Mutations in a minibinder against a DUF1566 domain-containing protein

The target is a DUF1566 domain-containing protein from Betaproteobacteria.

Target sequence: MSTRAQWESENLKSGEIYAGLILGKNGPDHHLILLPGEAENLTFAQANEWAKEAGGELPSRREQSLLFANCKDQFQPRWYWSSEQHAANGSCAWMQDFDDGDQNNSHKGGEFRARAVRRVTI

Starting binder sequence: MTEEEELKELAEILKNFSDEEVKEFKEWIKDDEVLRDIDLKTPDPSEFQLKKIQKYYEKYLKKKKQ

Here is the predicted structure of the unmutated complex.
């Protein structure tokens, strides 16, 4: 049994998928865990609320990149909200197209898909 | 004219659409995931949204002139 398989058996709940390690830039590293379920047609505010109710949070842009690399088959080939607001335009937030991994921003009133993650700090 | 100026001009054009123009243009964008639920008259769409709208608008205008 691989070290990853052992970690997953000890740390994942039913329906969760290990997405990999996020190296901290100005903080600790963390394991990224994809939670089961998704929602569609949510505004940015609704997506954040939905993710918290699912027991997690929206992924950051870096986390969405890792999810695209390791868990693409767990997403529809559509745009999903990230947790990140646009720094220069507070009416907009970032999202990722899981068809090709492109990231861009949209007005927060746009309606896109959401999936939730949780983090295990190392 | 710069791309930024063109997009700002486009946003103003969309803001002034008639109800008929809104209905007609919505048919052009209805299958675009980014645009299908957009309020065309939103005061601050993203540059990304405006660039996508611009492509549809150019086609829409071309067809309206025929």
């Amino acid at each position: 049994m691989s070290t990853r398989a052992q970690w997953e058996s000890e740390n994942l709940k039913s329906g969760e998928i290990y997405a990999g390690l996020i190296l901290g830039k100005n903080g600790p590293d963390h394991h990224l865990i994809l939670l089961p379920g998704e929602a569609e047609n949510l505004t940015f505010a609704q997506a954040n609320e939905w993710a918290k109710e699912a027991g997690g949070e929206l992924p950051s842009r870096r986390e969405q990149s890792l999810l695209f690399a390791n868990c693409k088959d767990q997403f529809q080939p559509r745009w999903y909200w990230s947790s990140e607001q646009h720094a220069a335009n507070g009416s907009c937030a970032w999202m990722q197209d899981f068809d090709d991994g492109d990231q861009n921003n949209s007005h927060k009133g746009g309606e896109f898909r959401a999936r939730a993650v949780r983090r295990v700090t190392i | 004219m710069t791309e930024e100026e063109e997009l700002k001009e486009l946003a103003e054009i969309l803001k002034n659409f008639s109800d008929e123009e809104v209905k007609e243009f919505k048919e052009w964008i209805k299958d675009d995931e980014v645009l299908r639920d957009i309020d065309l008259k939103t005061p601050d769409p993203s540059e990304f949204q405006l660039k996508k709208i611009q492509k549809y608008y150019e086609k829409y205008l071309k067809k309206k002139k025929q």

Nothing here rests on measurement; all structures and effects on binding are predicted.

Were the starting binder to take on Gln49Asp, the predicted result would be a loss of binding. Gln49, in the binder's third helix, rests against target Ser106 and hydrogen-bonds both to that residue and to the backbone of target His107. The variant yields no reliable model of the complex. Aspartate is polar but one methylene shorter, so it probably cannot reach the same partners. The starting design remains the baseline.

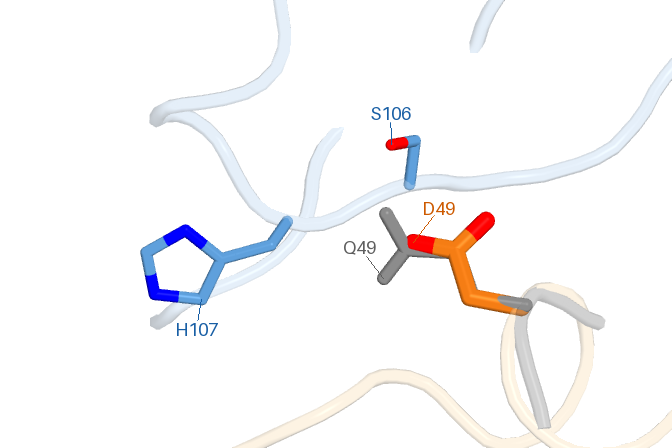
Gln49Asp laid onto the earlier pose, with the old side chain in gray, the new one in orange, and target Ser106 and His107 in blue. In every panel, a dashed line is a polar contact in that particular model; the discussion ignores those that don't recur across predictions.

The binder bearing Val34Gly is predicted to engage the target less tightly than the baseline does. Val34 lies in a binder loop and leans on the indole ring of target Trp79, whereas the glycine variant cannot be placed with confidence. Removing the side chain gives up a nonpolar contact and may also loosen the loop. Valine is kept.

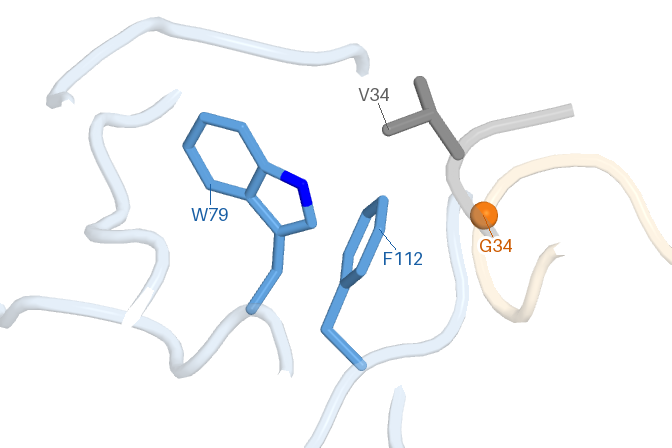
Binder mutation Val34Gly, shown with target Trp79 and Phe112.

It would seem that Gln49Phe leaves predicted affinity for the target lower. A phenyl ring has no groups to reproduce glutamine's hydrogen bonds with target Ser106 and the His107 backbone, and no dependable binding mode emerges. Extra nonpolar surface is apparently a poor exchange for those bonds, and the baseline is unchanged.

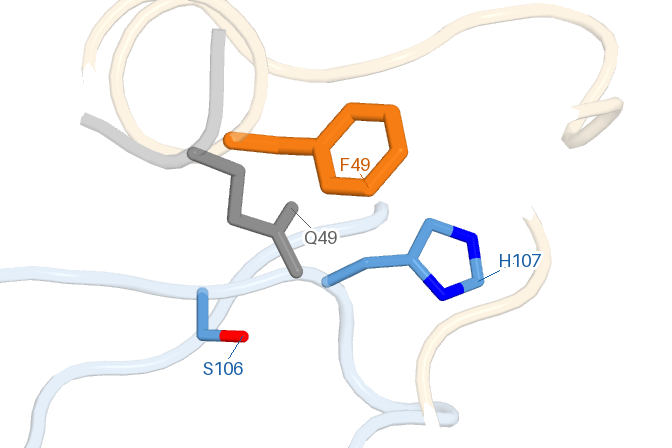
Gln49Phe superimposed on the earlier pose, beside target Ser106 and His107.

Were the binder to take on Pro43Ser, the computed result would be an improvement in binding. Proline at this loop position makes no lasting contact with the target, but serine settles against target His107. The gain may come from that contact, from releasing the backbone constraint of the proline ring, or from both. Pro43Ser is carried forward into the baseline.

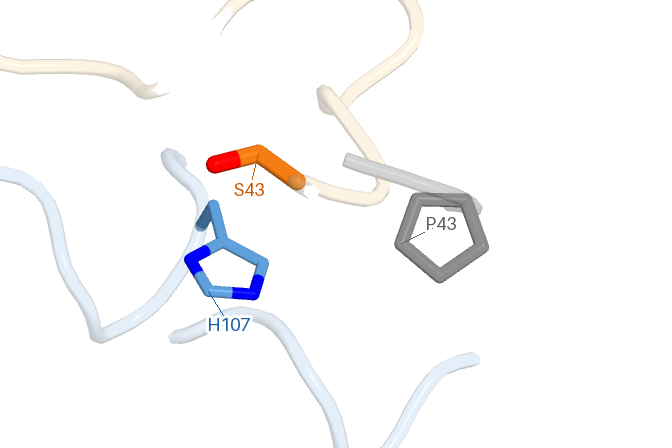
Pro43Ser beside target His107, with the previous binder laid onto the variant's pose.

The binder bearing Glu33Lys is expected to engage the target far less tightly than the baseline does. From its loop, binder Glu33 lies against target Arg78, Trp79 and Phe112 and hydrogen-bonds to the Trp79 backbone. With lysine, the binder's placement becomes uncertain. The ammonium group cannot accept a hydrogen bond and would bring positive charge near Arg78, either of which could contribute. Glutamate stays.

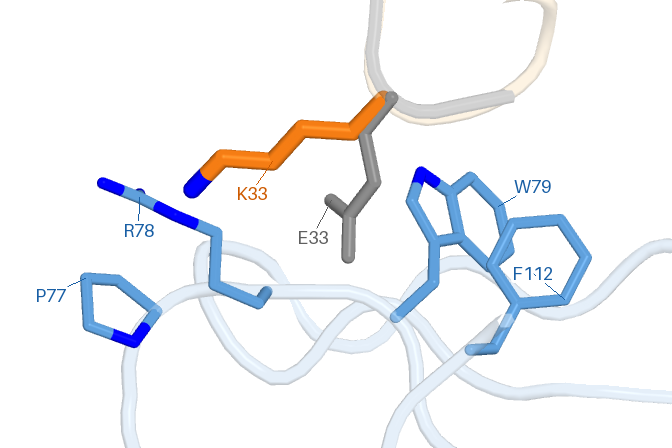
Glu33Lys overlaid on the earlier pose, among target Pro77, Arg78, Trp79 and Phe112.

Ser46Gln would seem to leave modelled affinity far lower. Ser46, in the loop leading into the binder's third helix, hydrogen-bonds to the backbone of target Asn105 and fits against Asn105 and Ser106. No convincing complex is obtained with glutamine. Its longer side chain is probably hard to accommodate so near the target's main chain, and the mutation is dropped.

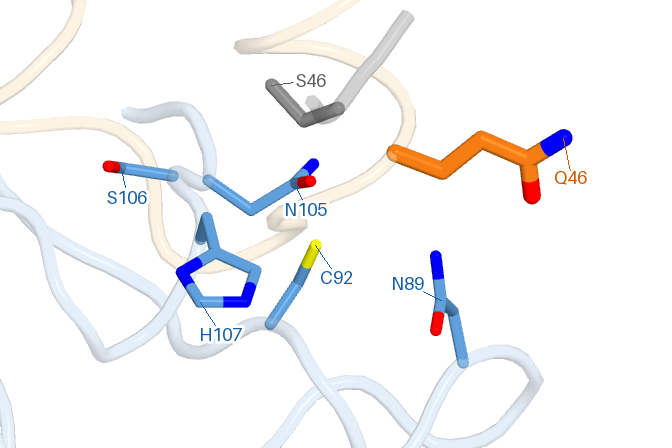
Ser46Gln laid onto the earlier pose, with target Asn89, Cys92, Asn105, Ser106 and His107.

If the binder took on Val34Tyr, the predicted result would be a large loss of binding. Valine's contact with target Trp79 gives way to a poorly defined complex. Taken with the glycine trial, this suggests that the position needs some nonpolar bulk but has no room for a large aromatic ring. The baseline retains Val34.

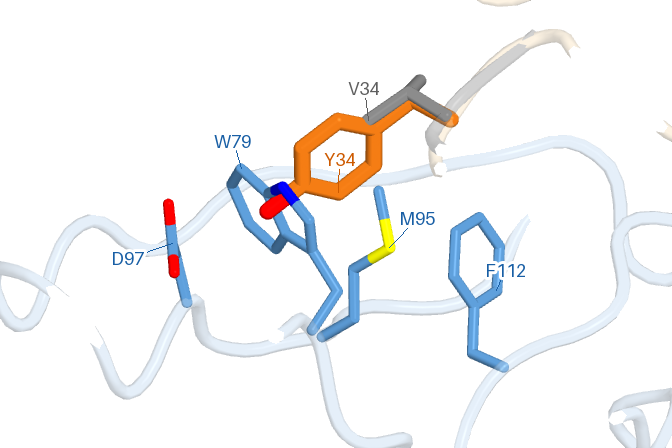
Val34Tyr superimposed on the earlier pose, with target Trp79, Met95, Asp97 and Phe112.

The binder bearing Glu33Thr is computed to hold the target far less tightly than the baseline does. Threonine adds no positive charge, yet this variant also lacks a reliable pose, so charge reversal alone does not account for the position's sensitivity. A short, branched side chain likely cannot reach the target's Trp79 backbone while also lying along Arg78 and Phe112, as glutamate does. The mutation is set aside.

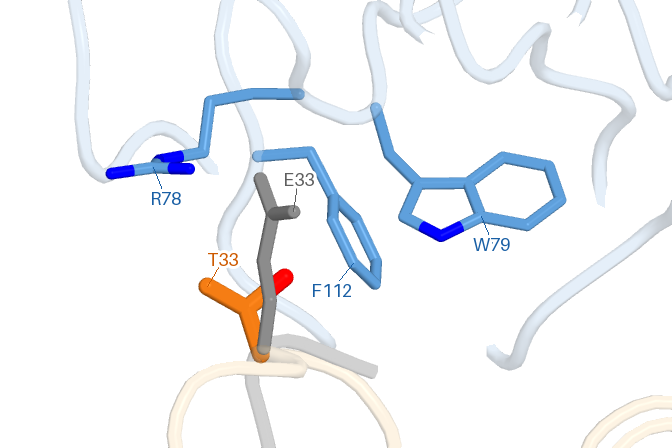
Binder mutation Glu33Thr, shown with target Arg78, Trp79 and Phe112.

It would seem that Gln49Leu leaves predicted affinity far lower. Leucine suits a helix and is close to glutamine in size, but its side chain cannot hydrogen-bond to target Ser106 or the His107 backbone. The binder finds no well-supported position on the target, which points to a need for polarity here. Gln49 is retained.

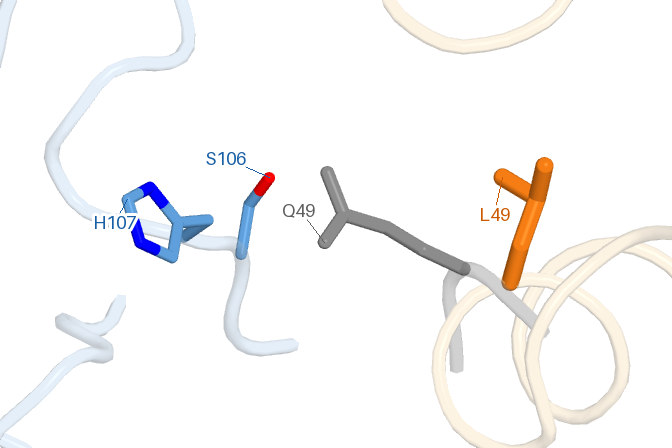
Binder mutation Gln49Leu, next to target Ser106 and His107.

Were the binder to take on Trp28Val, the modelled result would be an improvement in binding. The position belongs to the binder's second helix, and neither tryptophan nor valine makes a persistent contact with the target. The contacts therefore do not explain the gain, although a change in the binder's own packing is possible. Trp28Val joins Pro43Ser in the baseline.

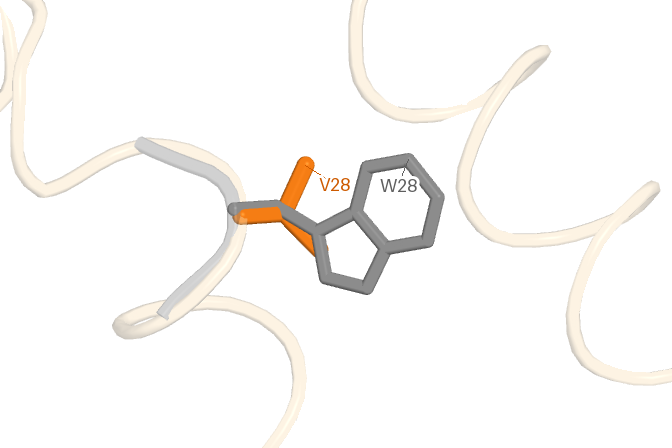
Binder mutation Trp28Val, with no target residue near enough to be drawn.

The binder bearing Ser46Thr is predicted to engage the target far less tightly than the baseline does. Serine sits against target Asn105 and bonds to its backbone; threonine preserves the hydroxyl, yet gives no trustworthy pose. The added methyl group may crowd the target or turn the hydroxyl away from its partner. As with glutamine, size appears to be the difficulty, and serine stays.

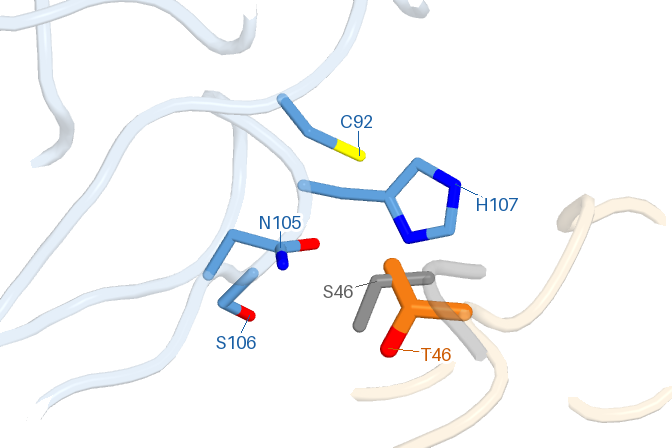
Binder mutation Ser46Thr, among target Cys92, Asn105, Ser106 and His107.

Glu33Asp would appear to leave computed affinity far lower. The negative charge is conserved, but glutamate's contacts with target Arg78, Trp79 and Phe112 are replaced by no clear arrangement. Together with the lysine and threonine trials, this suggests a need for a hydrogen-bond acceptor held at glutamate's full length, within reach of the Trp79 backbone. The baseline is unchanged.

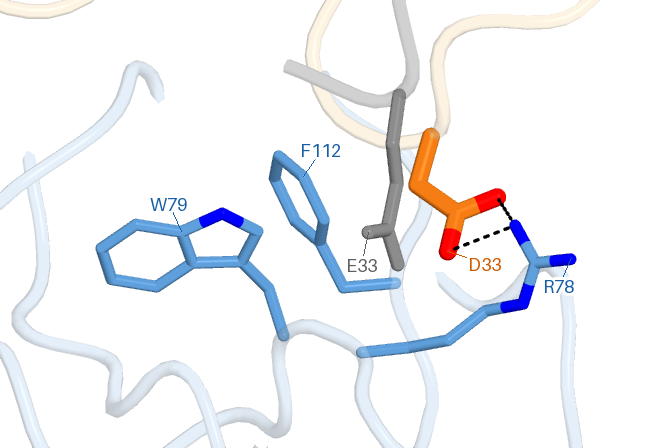
Binder mutation Glu33Asp, beside target Arg78, Trp79 and Phe112.

Were the binder to take on Gln49Glu, the predicted result would be essentially no change in binding. Glutamate keeps glutamine's interactions with target Ser106 and the His107 backbone, and adds packing and a further hydrogen bond with His107. Elsewhere, binder Val34 meets target Phe112 and binder Ile38 meets target His107, although the additions bring no clear net gain. Glutamate matches glutamine's length, which supports the inference that aspartate suffers from short reach more than from charge. The baseline keeps glutamine.

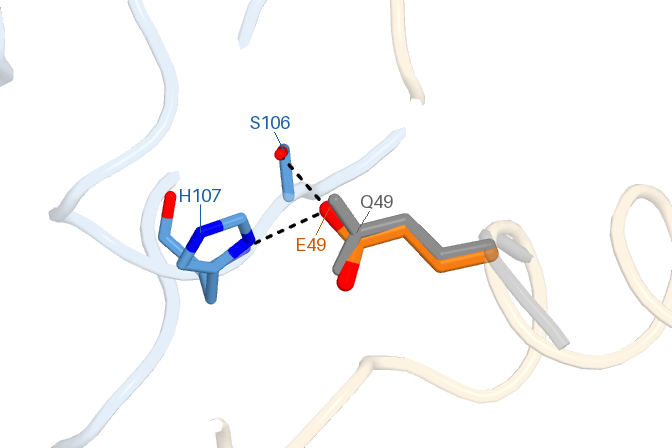
Binder mutation Gln49Glu, shown with target Ser106 and His107.

The binder bearing Asp37Gly is predicted to engage the target far more tightly than the baseline does. Asp37, in a binder loop, lies against target Glu111, placing like charges close together; glycine only grazes target Gly109 and Glu111. The neighbouring binder residue, Arg36, now hydrogen-bonds to target Asn41, rests on Glu111 and forms a backbone-to-backbone hydrogen bond with it, while binder Val34 loses a contact with target Met95. Relief of repulsion, perhaps helped by glycine's flexibility, plausibly lets the loop settle onto the target. Asp37Gly is added to the baseline.

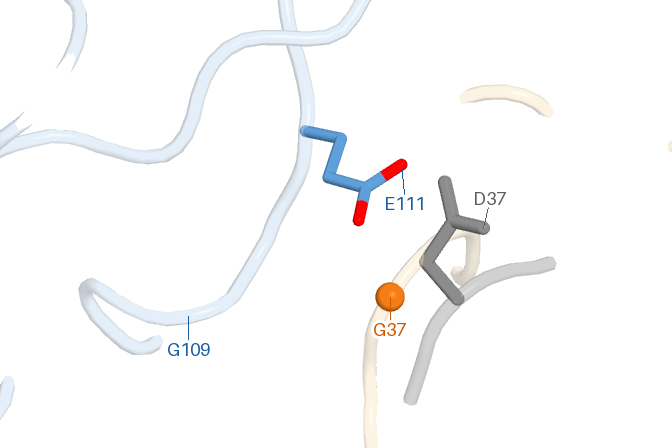
Binder mutation Asp37Gly, next to target Gly109 and Glu111.

It would seem that Phe48Tyr leaves expected affinity far lower. Phe48, in the binder's third helix, nestles against Trp79, Met95 and Asn104 on the target's strands. Tyrosine adds only a hydroxyl, but the complex is no longer reliably modelled. This largely nonpolar patch may lack either space or a suitably placed partner for that group. Phenylalanine is kept.

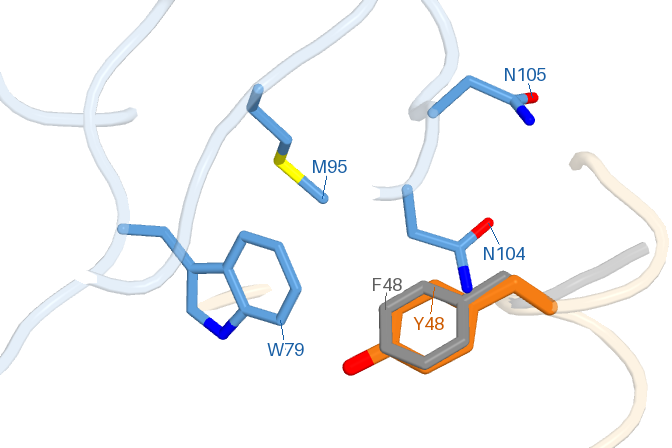
Phe48Tyr overlaid on the earlier pose, with target Trp79, Met95, Asn104 and Asn105.

If the binder took on Gln49Met, the computed result would be a large loss of binding. Methionine has the length and flexibility to reach target Ser106 and His107, but lacks the amide with which glutamine bonds to them, and no credible pose results. Reach apparently helps only when the side chain ends in a polar group. The mutation is not retained.

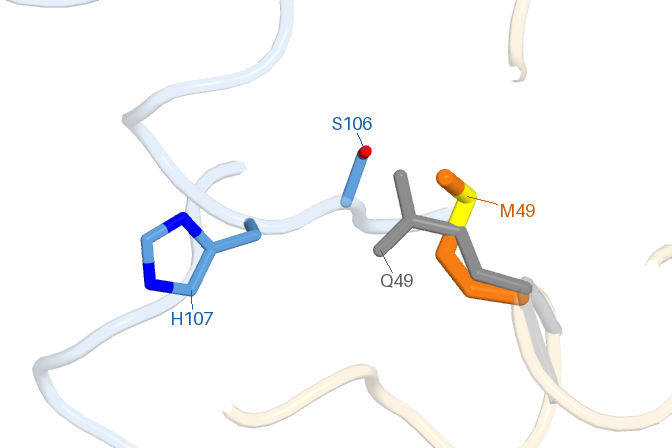
Binder mutation Gln49Met, beside target Ser106 and His107.

The binder bearing Gln54Lys is predicted to engage the target about as tightly as the baseline does. Although this position shares a helix with binder Phe48 and Gln49, neither glutamine nor lysine maintains contact with the target, which probably explains why the added charge matters little. The baseline keeps Gln54.

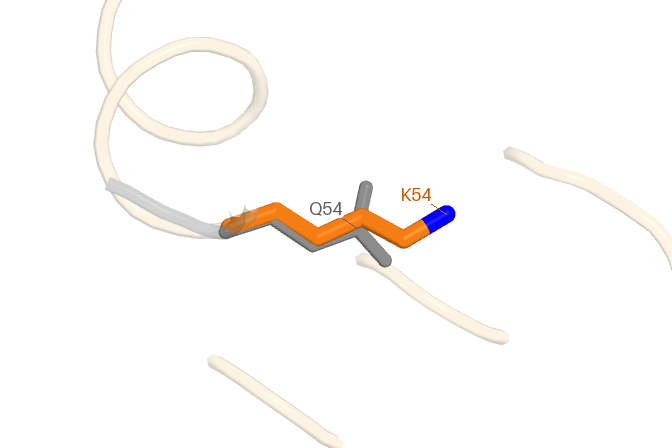
Binder mutation Gln54Lys, with no target residue close enough to appear.

The best design in the series carries Trp28Val/Asp37Gly/Pro43Ser. It has a confidently modelled interface and ranks far above the starting design in predicted binding.

Final binder sequence: MTEEEELKELAEILKNFSDEEVKEFKEVIKDDEVLRGIDLKTSDPSEFQLKKIQKYYEKYLKKKKQ

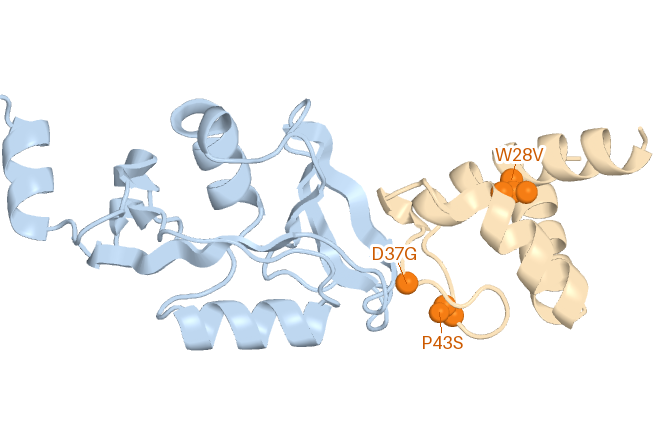
The whole final complex, with the target in pale blue, the binder in pale orange, and the side chains that differ from the start as orange spheres.

The predictions favor a binder that combines closely fitted nonpolar packing around target Trp79 with hydrogen bonds to the target's backbone. The packing calls for a compact valine at binder position 34 and phenylalanine at 48. The hydrogen bonds call for glutamate at 33 to reach target Trp79, a small serine at 46 for target Asn105, and glutamine or glutamate at 49 for target Ser106 and His107. Near target Glu111, glycine is favored at binder position 37, alongside an Arg36 that engages target Asn41 and Glu111. Binder Ile38 and Ser43 complete the interface against target His107, and valine is preferred to tryptophan at binder position 28 for reasons the contacts do not reveal.

On the binder, the predictions argue against aspartate at 37, proline at 43, a shorter or positively charged residue at 33, and a short or nonpolar one at 49. They also disfavor removing or greatly enlarging the side chain at 34 and adding bulk at 46 or 48. Chemical similarity is little protection at this interface, since one methylene fewer at 33, an extra methyl at 46 or an extra hydroxyl at 48 each brings a large predicted loss of binding.